Q: The target is SdhE, the FAD assembly factor from Gammaproteobacteria, and the binder is a 76-residue minibinder. The two starting sequences are below. How does the starting design sit?
Target: MSADADAELRRLRWRCRRGMRELDQLLLRYLDRCWAAADDAERSVFLRLLDSEDDRLWRWFMGREAPQDAQLAGLVARVLDLPP
Starting design: MSQKERLRALIEYYEYLISKLKPGSARRREAKRILSFFKLILENAGEYSEEELREVADELQEHVRALERALAEEAQ

Backbone model:
């Protein structure tokens, strides 16, 4: 794995660690299982998900609020569909 | 009843309600996704105060009420 790819994954892992255990668990689960196989479009949506505020992520994952667009909504659903 | 025990009981009841939804339906898939997040919170319940767990349980209670309404509508 190239040094640039290693640096990217370390940055992404750091961004997945929000300090709320459930958010960390779900975001890291996606990164570990899906990121390598994801195309550029899906990767772009995941980066947008990581840019979202923690309280908004919490509300989306608990079903209190829907994400603002269909791409984010689809990715939230995909993350929640991943087995523990 | 502690709020952790309440949350566990609500999760069990929500699972029962999910079993009443049409297999393969969008509503059932959506309800399972919601349930998965609350199960994750229950696994980490030791990280939360009673007040925090009460707020979580109250949120799941709202999802329970929504699913009860949906099932009542399907029965008509």
């Amino acid at each position: 794995m190239s040094a640039d790819a290693d640096a990217e994954l370390r940055r992404l892992r750091w961004r997945c660690r929000r300090g709320m255990r459930e958010l960390d668990q779900l975001l890291l689960r996606y990164l570990d299982r899906c990121w390598a196989a994801a195309d550029d479009a899906e990767r772009s949506v995941f980066l947008r998900l990581l840019d979202s505020e923690d309280d908004r992520l919490w509300r989306w994952f608990m079903g209190r609020e829907a994400p603002q667009d269909a791409q984010l909504a689809g990715l939230v659903a995909r993350v929640l569909d991943l087995p523990p | 009843m502690s709020q952790k025990e309440r949350l566990r009981a609500l999760i069990e009841y929500y699972e029962y309600l999910i079993s009443k939804l049409k297999p393969g339906s969008a509503r059932r898939r959506e309800a399972k996704r919601i349930l998965s997040f609350f199960k994750l919170i229950l696994e980490n319940a030791g990280e939360y105060s009673e007040e925090e767990l009460r707020e979580v349980a109250d949120e799941l209670q709202e999802h329970v009420r929504a699913l009860e309404r949906a099932l009542a509508e399907e029965a008509q």

A: Mostly through its second helix, which lies against the target's helices. Binder F37 is the most buried-looking contact, touching target E22, L26, W58, F61 and M62. Beside it, F38 meets M62, L40 meets E22, Q25 and L26, and I41 meets E22 and W58. Charged and polar residues surround that greasy patch: R33 pairs with D81, E47 pairs with R21, and N44 and Y48 hydrogen-bond to E22. On helix 3, E59 lies against M62 and R64, while H63 hydrogen-bonds to the backbone of M62. All of this, structures and binding effects alike, is computed; nothing here has been measured. I'll call the best design so far the reference.

Q: Take L40I, I41V and E59R together. Is that variant an improvement over the reference for binding the target?

A: No, it's predicted to be a large step backward, so the reference stays. L40 and I41 sit on helix 2 against E22, Q25, L26 and W58, and E59 is on helix 3 near R64. The model no longer settles on one way of docking, so the new contacts can't be read. One plausible factor is that E59R puts a positive charge near the target's own arginine, but the three edits can't be separated.

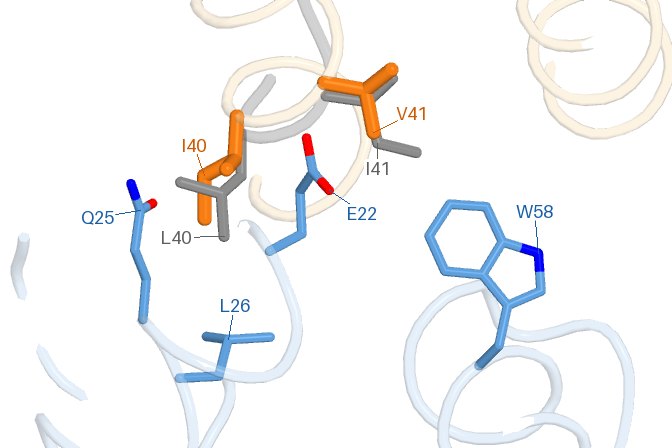
Close-up of L40I and I41V, with the old side chains in gray, the new ones in orange and target residues E22, Q25, L26 and W58 in blue. Here and below, any dashes link polar atoms that lie close in one sampled model; only those that persist from model to model count as bonds in the text.

Q: Would F37Y hurt how this binder sticks to the target?

A: Yes, it's predicted to hurt badly, and the reference is kept. F37 sits mid-helix 2 among L26, W58, F61 and M62, with E22 at its side. Tyrosine is the same ring plus a hydroxyl, and the likely problem is that polar group entering a mostly greasy pocket. No docked arrangement is reliable enough to show where the ring goes.

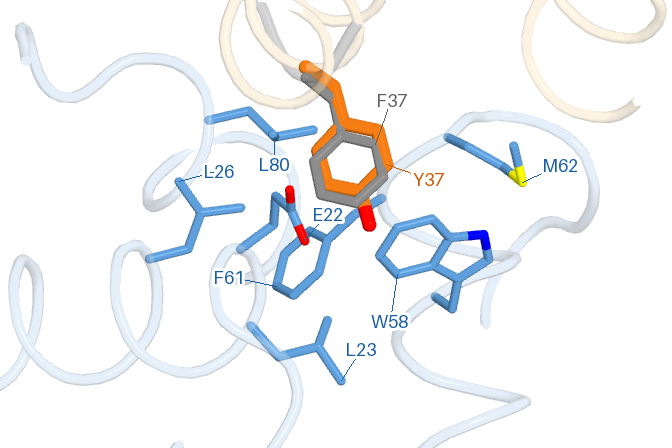
F37Y laid onto the earlier design's pose, near target residues E22, L23, L26, W58, F61, M62 and L80.

Q: Is complex formation with the target favoured or disfavoured by F37L, L40N and I41V?

A: Strongly disfavoured, by prediction, so the reference doesn't change. All three residues are on the helix 2 face that meets the target. F37L gives up an aromatic ring, L40N swaps a greasy side chain for a polar one beside L26, and I41V trims a little bulk near W58. Together they probably weaken the greasy contact, though the model finds no dependable pose and can't apportion the blame.

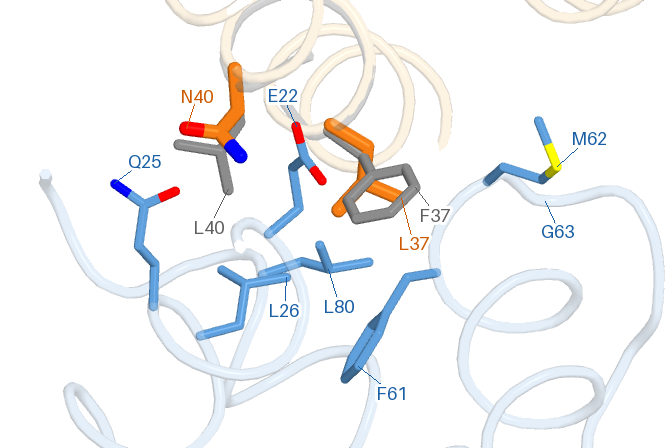
F37L and L40N laid onto the earlier design's pose, near target residues E22, Q25, L26, F61, M62, G63 and L80.

Q: If it isn't too much trouble, could you let me know whether F37Y, F38Y and E59K are likely to hurt the interaction with the target?

A: Yes, they likely hurt it a great deal, and the reference holds its place. F37Y is the edit that already fared badly alone. F38Y adds a second hydroxyl, this one facing M62, and E59K replaces a negative charge with a positive one near R64. Added polarity and like charges are both reasonable suspects, but the binding mode is too uncertain to say how much each matters.

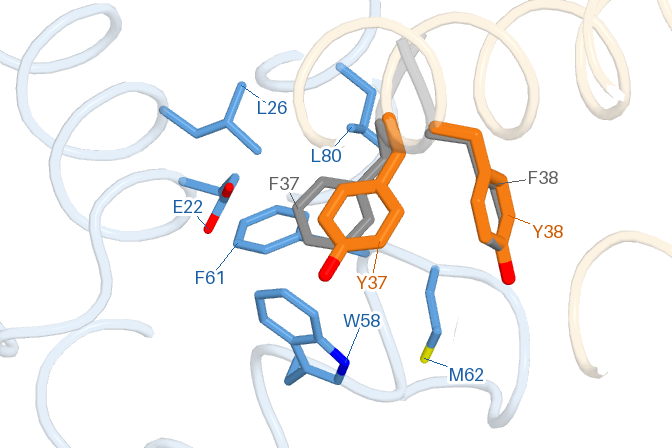
F37Y and F38Y laid onto the earlier design's pose, near target residues E22, L26, W58, F61, M62 and L80.

Q: Could R33W, F37W and Y48R cost the binder some of its grip on the target?

A: Yes, the predicted grip loosens greatly, so the reference remains. R33, on helix 2, pairs with D81 and lies along A77 and L80; tryptophan can't keep that charge pairing. F37W puts a larger ring into the pocket, and Y48R changes a loop residue that hydrogen-bonds to E22. Lost charge pairing and excess size may both contribute, but without a trustworthy pose that's only an inference about the set.

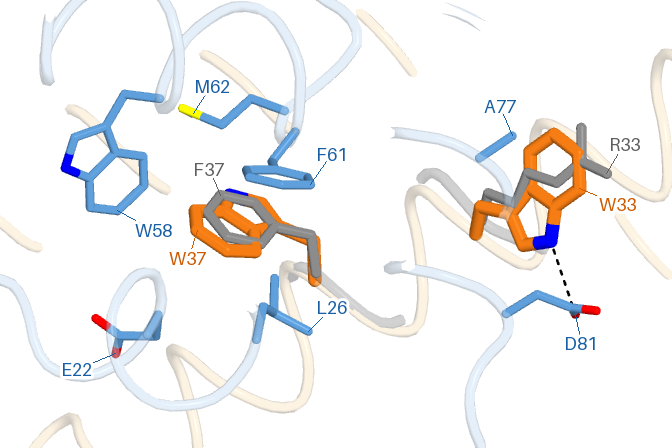
Close-up of F37W and R33W, with target residues E22, L26, W58, F61, M62, A77 and D81.

Q: So if I introduce F37I, does binding go down?

A: Yes, it's expected to drop sharply, and the reference carries on unchanged. Isoleucine is greasy like phenylalanine but has no flat ring to lay against W58 and F61. That suggests the pocket wants an aromatic shape as well as greasiness. The model doesn't commit to a docked position here, so the contacts can't confirm it.

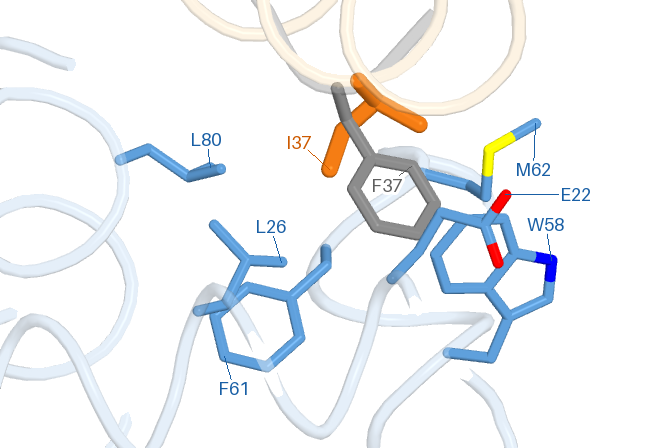
Close-up of F37I, with target residues E22, L26, W58, F61, M62 and L80.

Q: Is the E47Y variant an improvement over the reference for binding the target?

A: Yes, it's a predicted improvement, and E47Y is carried forward into a new reference. E47, near the end of helix 2, forms a salt bridge with R21. Y47 gives that up but still lies against R21. An aromatic ring can sit well against an arginine, which may more than repay the lost charge pairing. In this new reference, F37 also touches L80.

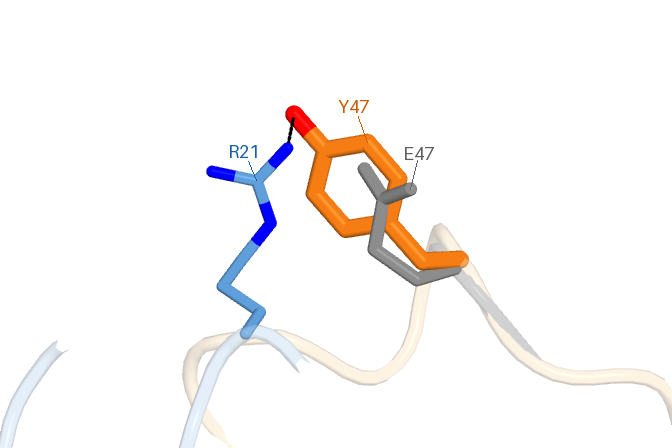
Close-up of E47Y, with target residue R21.

Q: On that new reference, would Y16R hurt how the binder sticks to the target?

A: No, likely no real effect, according to the model, so the edit isn't kept. Position 16 is on helix 1 and has no lasting contact with the target, either as tyrosine or as arginine. A residue that far from the interface has little direct way to change binding.

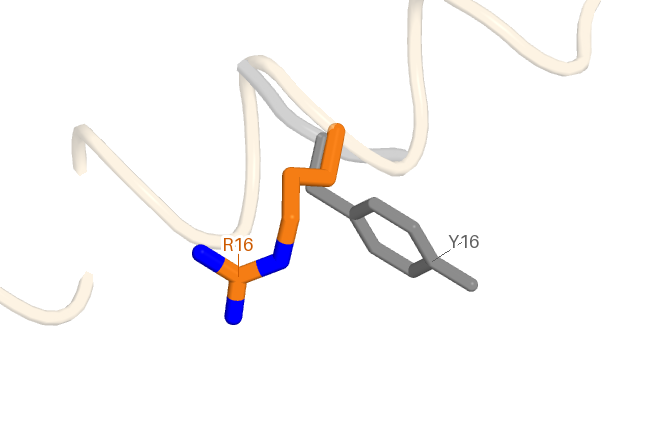
Close-up of Y16R, where no target residue is close enough to be drawn.

Q: Is complex formation with the target favoured or disfavoured by I41V?

A: Neither; predicted formation is essentially unaffected, and the reference stays with isoleucine. V41 still touches both E22 and W58, as I41 does. The two side chains are alike in greasiness and differ slightly in size, so this spot seems to tolerate the trim. F37 loses its contact with L80 in this model, with no clear penalty.

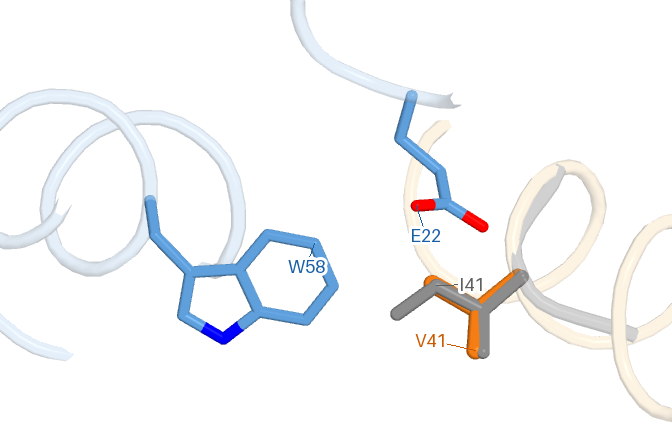
Close-up of I41V, with target residues E22 and W58.

Q: If it isn't too much trouble, could you let me know whether V64I is likely to hurt the interaction with the target?

A: No, the interaction probably stays the same, and the reference isn't replaced. Binder residue 64 is on helix 3 and doesn't steadily touch the target before or after the edit. Elsewhere, binder E59 gains a salt bridge with target R64, yet the prediction doesn't noticeably improve.

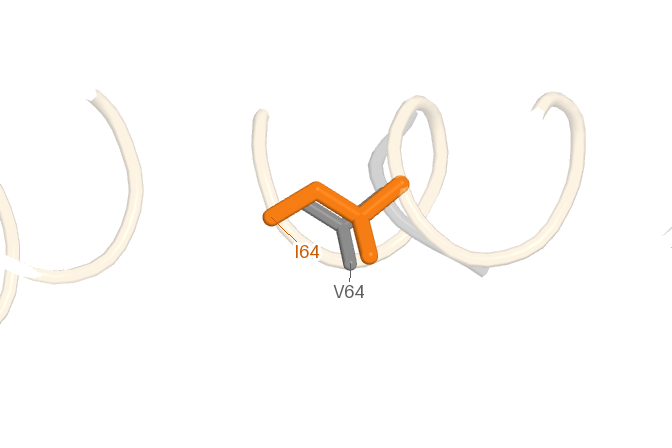
Close-up of V64I, where no target residue is close enough to be drawn.

Q: Could F38H cost the binder some of its grip on the target?

A: Yes, the predicted grip loosens badly, so F38 stays in the reference. On helix 2, F38 lies against M62, and H38 still does. Histidine is more polar, so it's probably a poorer partner for that greasy side chain. The listed contact is the same in both, though, so it doesn't account for so large a loss.

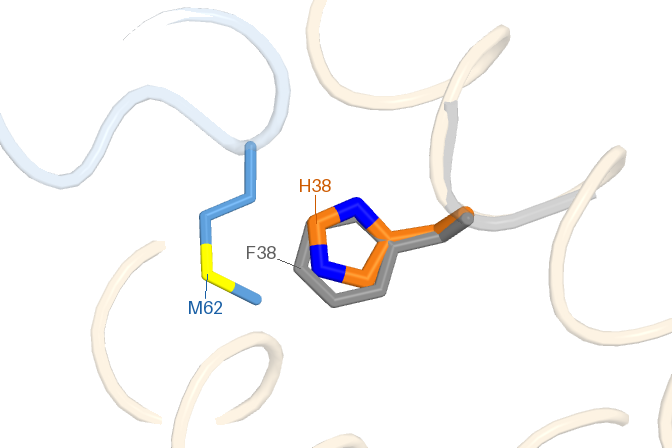
Close-up of F38H, with target residue M62.

Q: So if I introduce R33H, F37M and L40V, does binding go down?

A: Yes, it's predicted to drop steeply, and the reference is retained. H33 trades the salt bridge with D81 for a hydrogen bond. M37 keeps W58, F61 and M62 but loses E22, L26 and L80, and V40 no longer reaches Q25. Binder E59 also loses its contacts with M62 and R64. Some new contacts appear, including S36 with L80, but they evidently don't compensate. The smaller contact surface is a likely cause, shared among the edits.

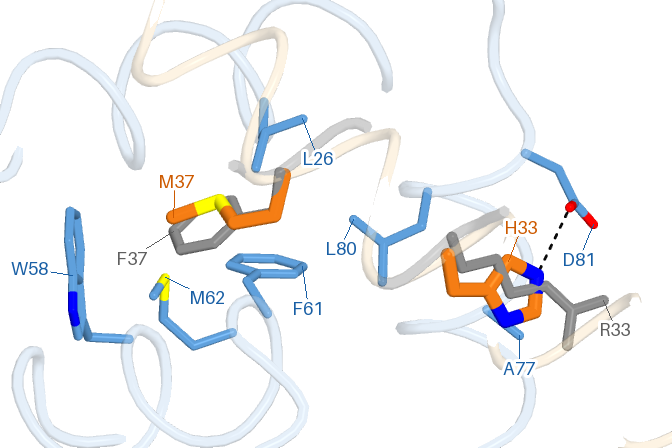
Close-up of F37M and R33H, with target residues L26, W58, F61, M62, A77, L80 and D81.

Q: Is the F37Y variant, now alongside Y47, an improvement over the reference for binding the target?

A: No, it's again a large step backward by prediction, and the reference keeps F37. The change at residue 47 doesn't rescue it. The same inference applies: the added hydroxyl suits this greasy pocket poorly. Once more, the model can't place the complex with any assurance.

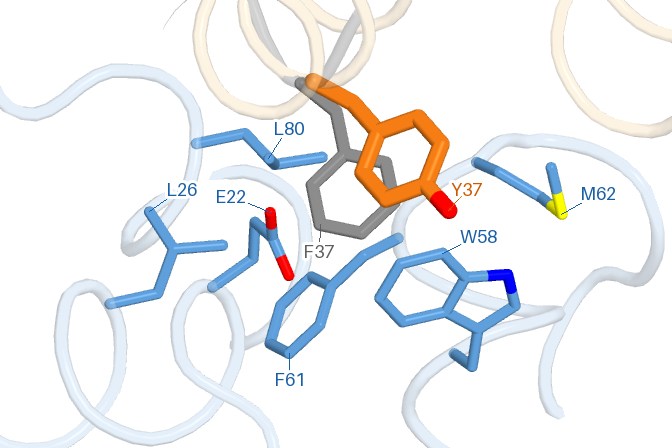
F37Y laid onto the earlier design's pose, near target residues E22, L26, W58, F61, M62 and L80.

Q: Would F37Q, Y48F and E59R hurt how this binder sticks to the target?

A: Yes, they're predicted to hurt severely, so the reference stands. F37Q puts a polar, non-aromatic chain where the ring was. Y48F removes the hydroxyl from a residue that hydrogen-bonds to E22, and E59R sets positive against positive near R64. Each is a plausible liability, but no convincing pose emerges and the edits weren't separated.

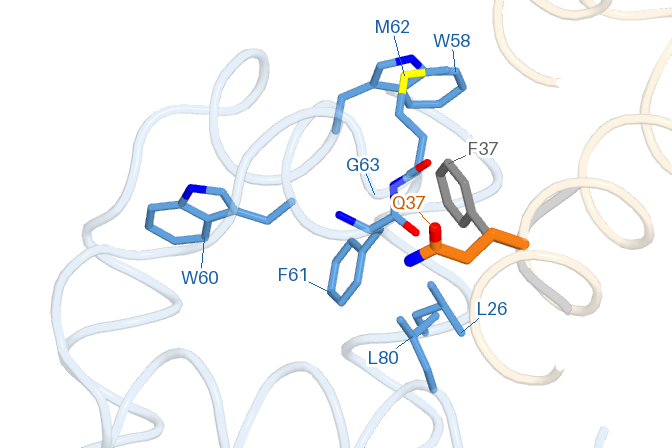
F37Q laid onto the earlier design's pose, near target residues L26, W58, W60, F61, M62, G63 and L80.

Q: Is complex formation with the target favoured or disfavoured by F37I on this reference?

A: Disfavoured, by a clear margin in the prediction, so F37 is kept. This time the contacts are readable: I37 holds W58, F61 and M62 but loses E22, L26 and L80. The smaller, ringless side chain probably can't span the whole pocket. Binder E59 gains a salt bridge with R64 while losing its packing there, and that doesn't offset the loss.

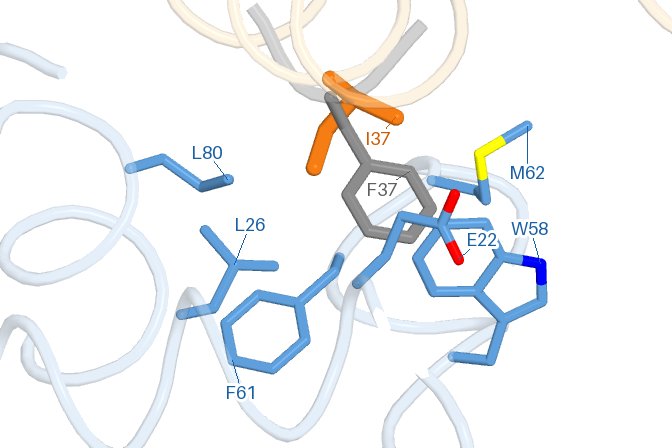
Close-up of F37I, with target residues E22, L26, W58, F61, M62 and L80.

Q: If it isn't too much trouble, could you let me know whether Y48H, E55D and E59T are likely to hurt the interaction with the target?

A: No, they should actually help, by prediction, and all three enter the new reference. H48, in the loop, keeps the hydrogen bond to E22 and now touches W58 instead of packing on E22. On helix 3, D55 forms a salt bridge with R64 where E55 had no steady contact, and T59 still touches M62 and R64. N44 now hydrogen-bonds to R21 rather than E22. The new charge pairing is a sensible candidate for the gain, but the three edits came as a set.

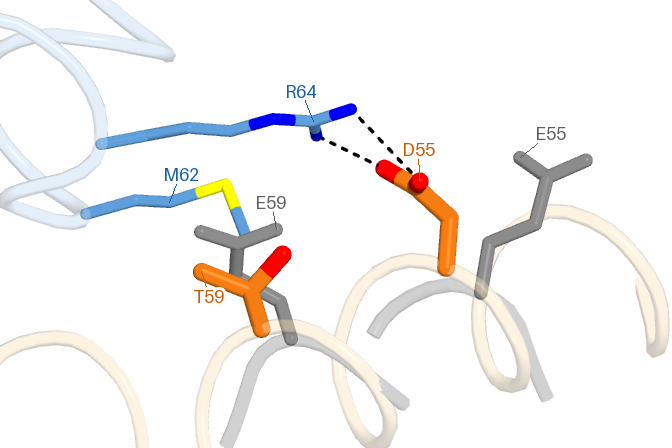
Close-up of E59T and E55D, with target residues M62 and R64.

Q: Could I41V, on this newer reference, cost the binder some of its grip on the target?

A: No, the predicted grip stays about as before, and I41 remains in the reference. V41 again touches E22 and W58, just as isoleucine does. The small loss of bulk seems to be tolerated here too.

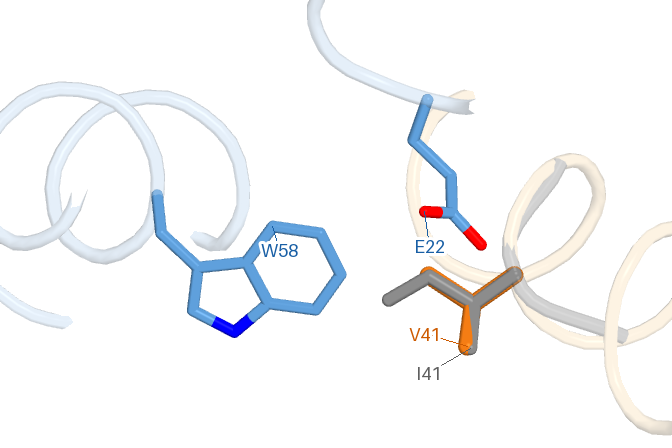
Close-up of I41V, with target residues E22 and W58.

Q: So if I introduce S36I, F37V and N44Q, does binding go down?

A: Yes, it's predicted to fall heavily, and the reference is unchanged. All three are on helix 2. S36 hydrogen-bonds to the backbone of L80; I36 only packs on L80. V37 loses E22, L26 and L80, and Q44 loses its hydrogen bond to R21 and its contact with E22. Lost polar contacts and a poorly filled pocket both fit the result, with no way to divide the blame.

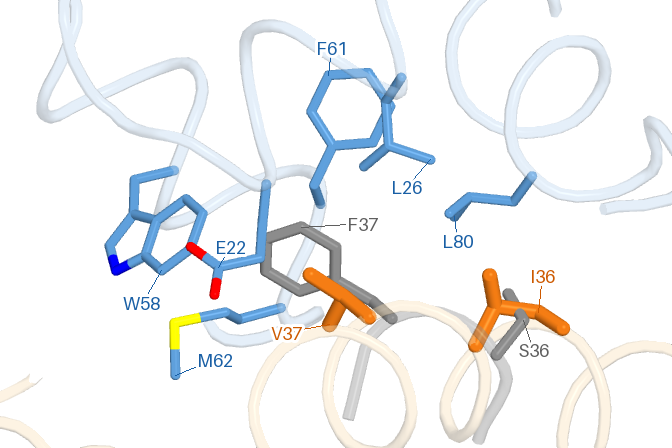
Close-up of F37V and S36I, with target residues E22, L26, W58, F61, M62 and L80.

Q: Which design is the best overall, then?

A: The one carrying E47Y, Y48H, E55D and E59T. It's predicted to bind far better than the starting design, and its modelled interface is confident, though whether it really binds is unknown.
Best design: MSQKERLRALIEYYEYLISKLKPGSARRREAKRILSFFKLILENAGYHSEEELRDVADTLQEHVRALERALAEEAQ

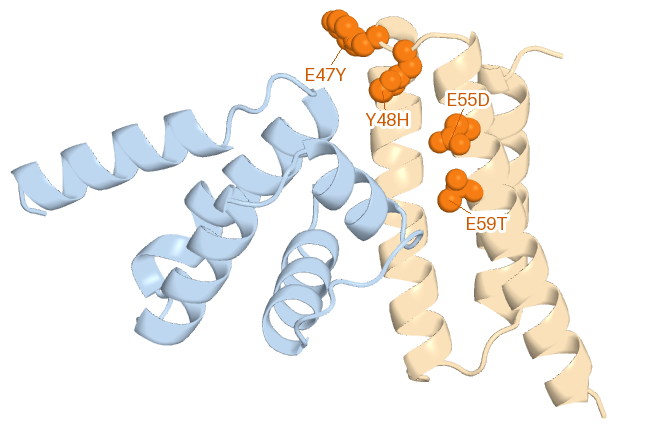
The whole final complex, with the target in pale blue, the binder in pale orange and the side chains that differ from the start as orange spheres.

Q: So what does this target want from a binder?

A: Above all, the predictions favor phenylalanine at binder position 37, filling the pocket formed by E22, L26, W58, F61, M62 and L80. Tyrosine and isoleucine each did worse there alone, and leucine, tryptophan, methionine, glutamine and valine appeared only in losing sets. Position 38 also favors phenylalanine against M62: histidine alone did much worse, and tyrosine was tried only in a losing set. Position 41 needs a greasy side chain, with isoleucine and valine about equal. Leucine at 40 looks worth keeping, though its replacements were never tested alone.

Around that core, the predictions favor matching the target's polar and charged groups. Tyrosine at 47 suits R21 better than glutamate does. Arginine at 33 pairs with D81, serine at 36 reaches the backbone of L80, and asparagine at 44 serves R21 and Q25; edits at these three positions lost only in company, so their individual worth is less certain. Histidine at 48, aspartate at 55 and threonine at 59 work as a set, with aspartate pairing with R64.

Avoid polar groups in the pocket at 37, and be wary of positive charge at 59, which appeared only in losing sets. Don't expect much from positions 16 and 64, which sit away from the target: the one edit tried at each changed little.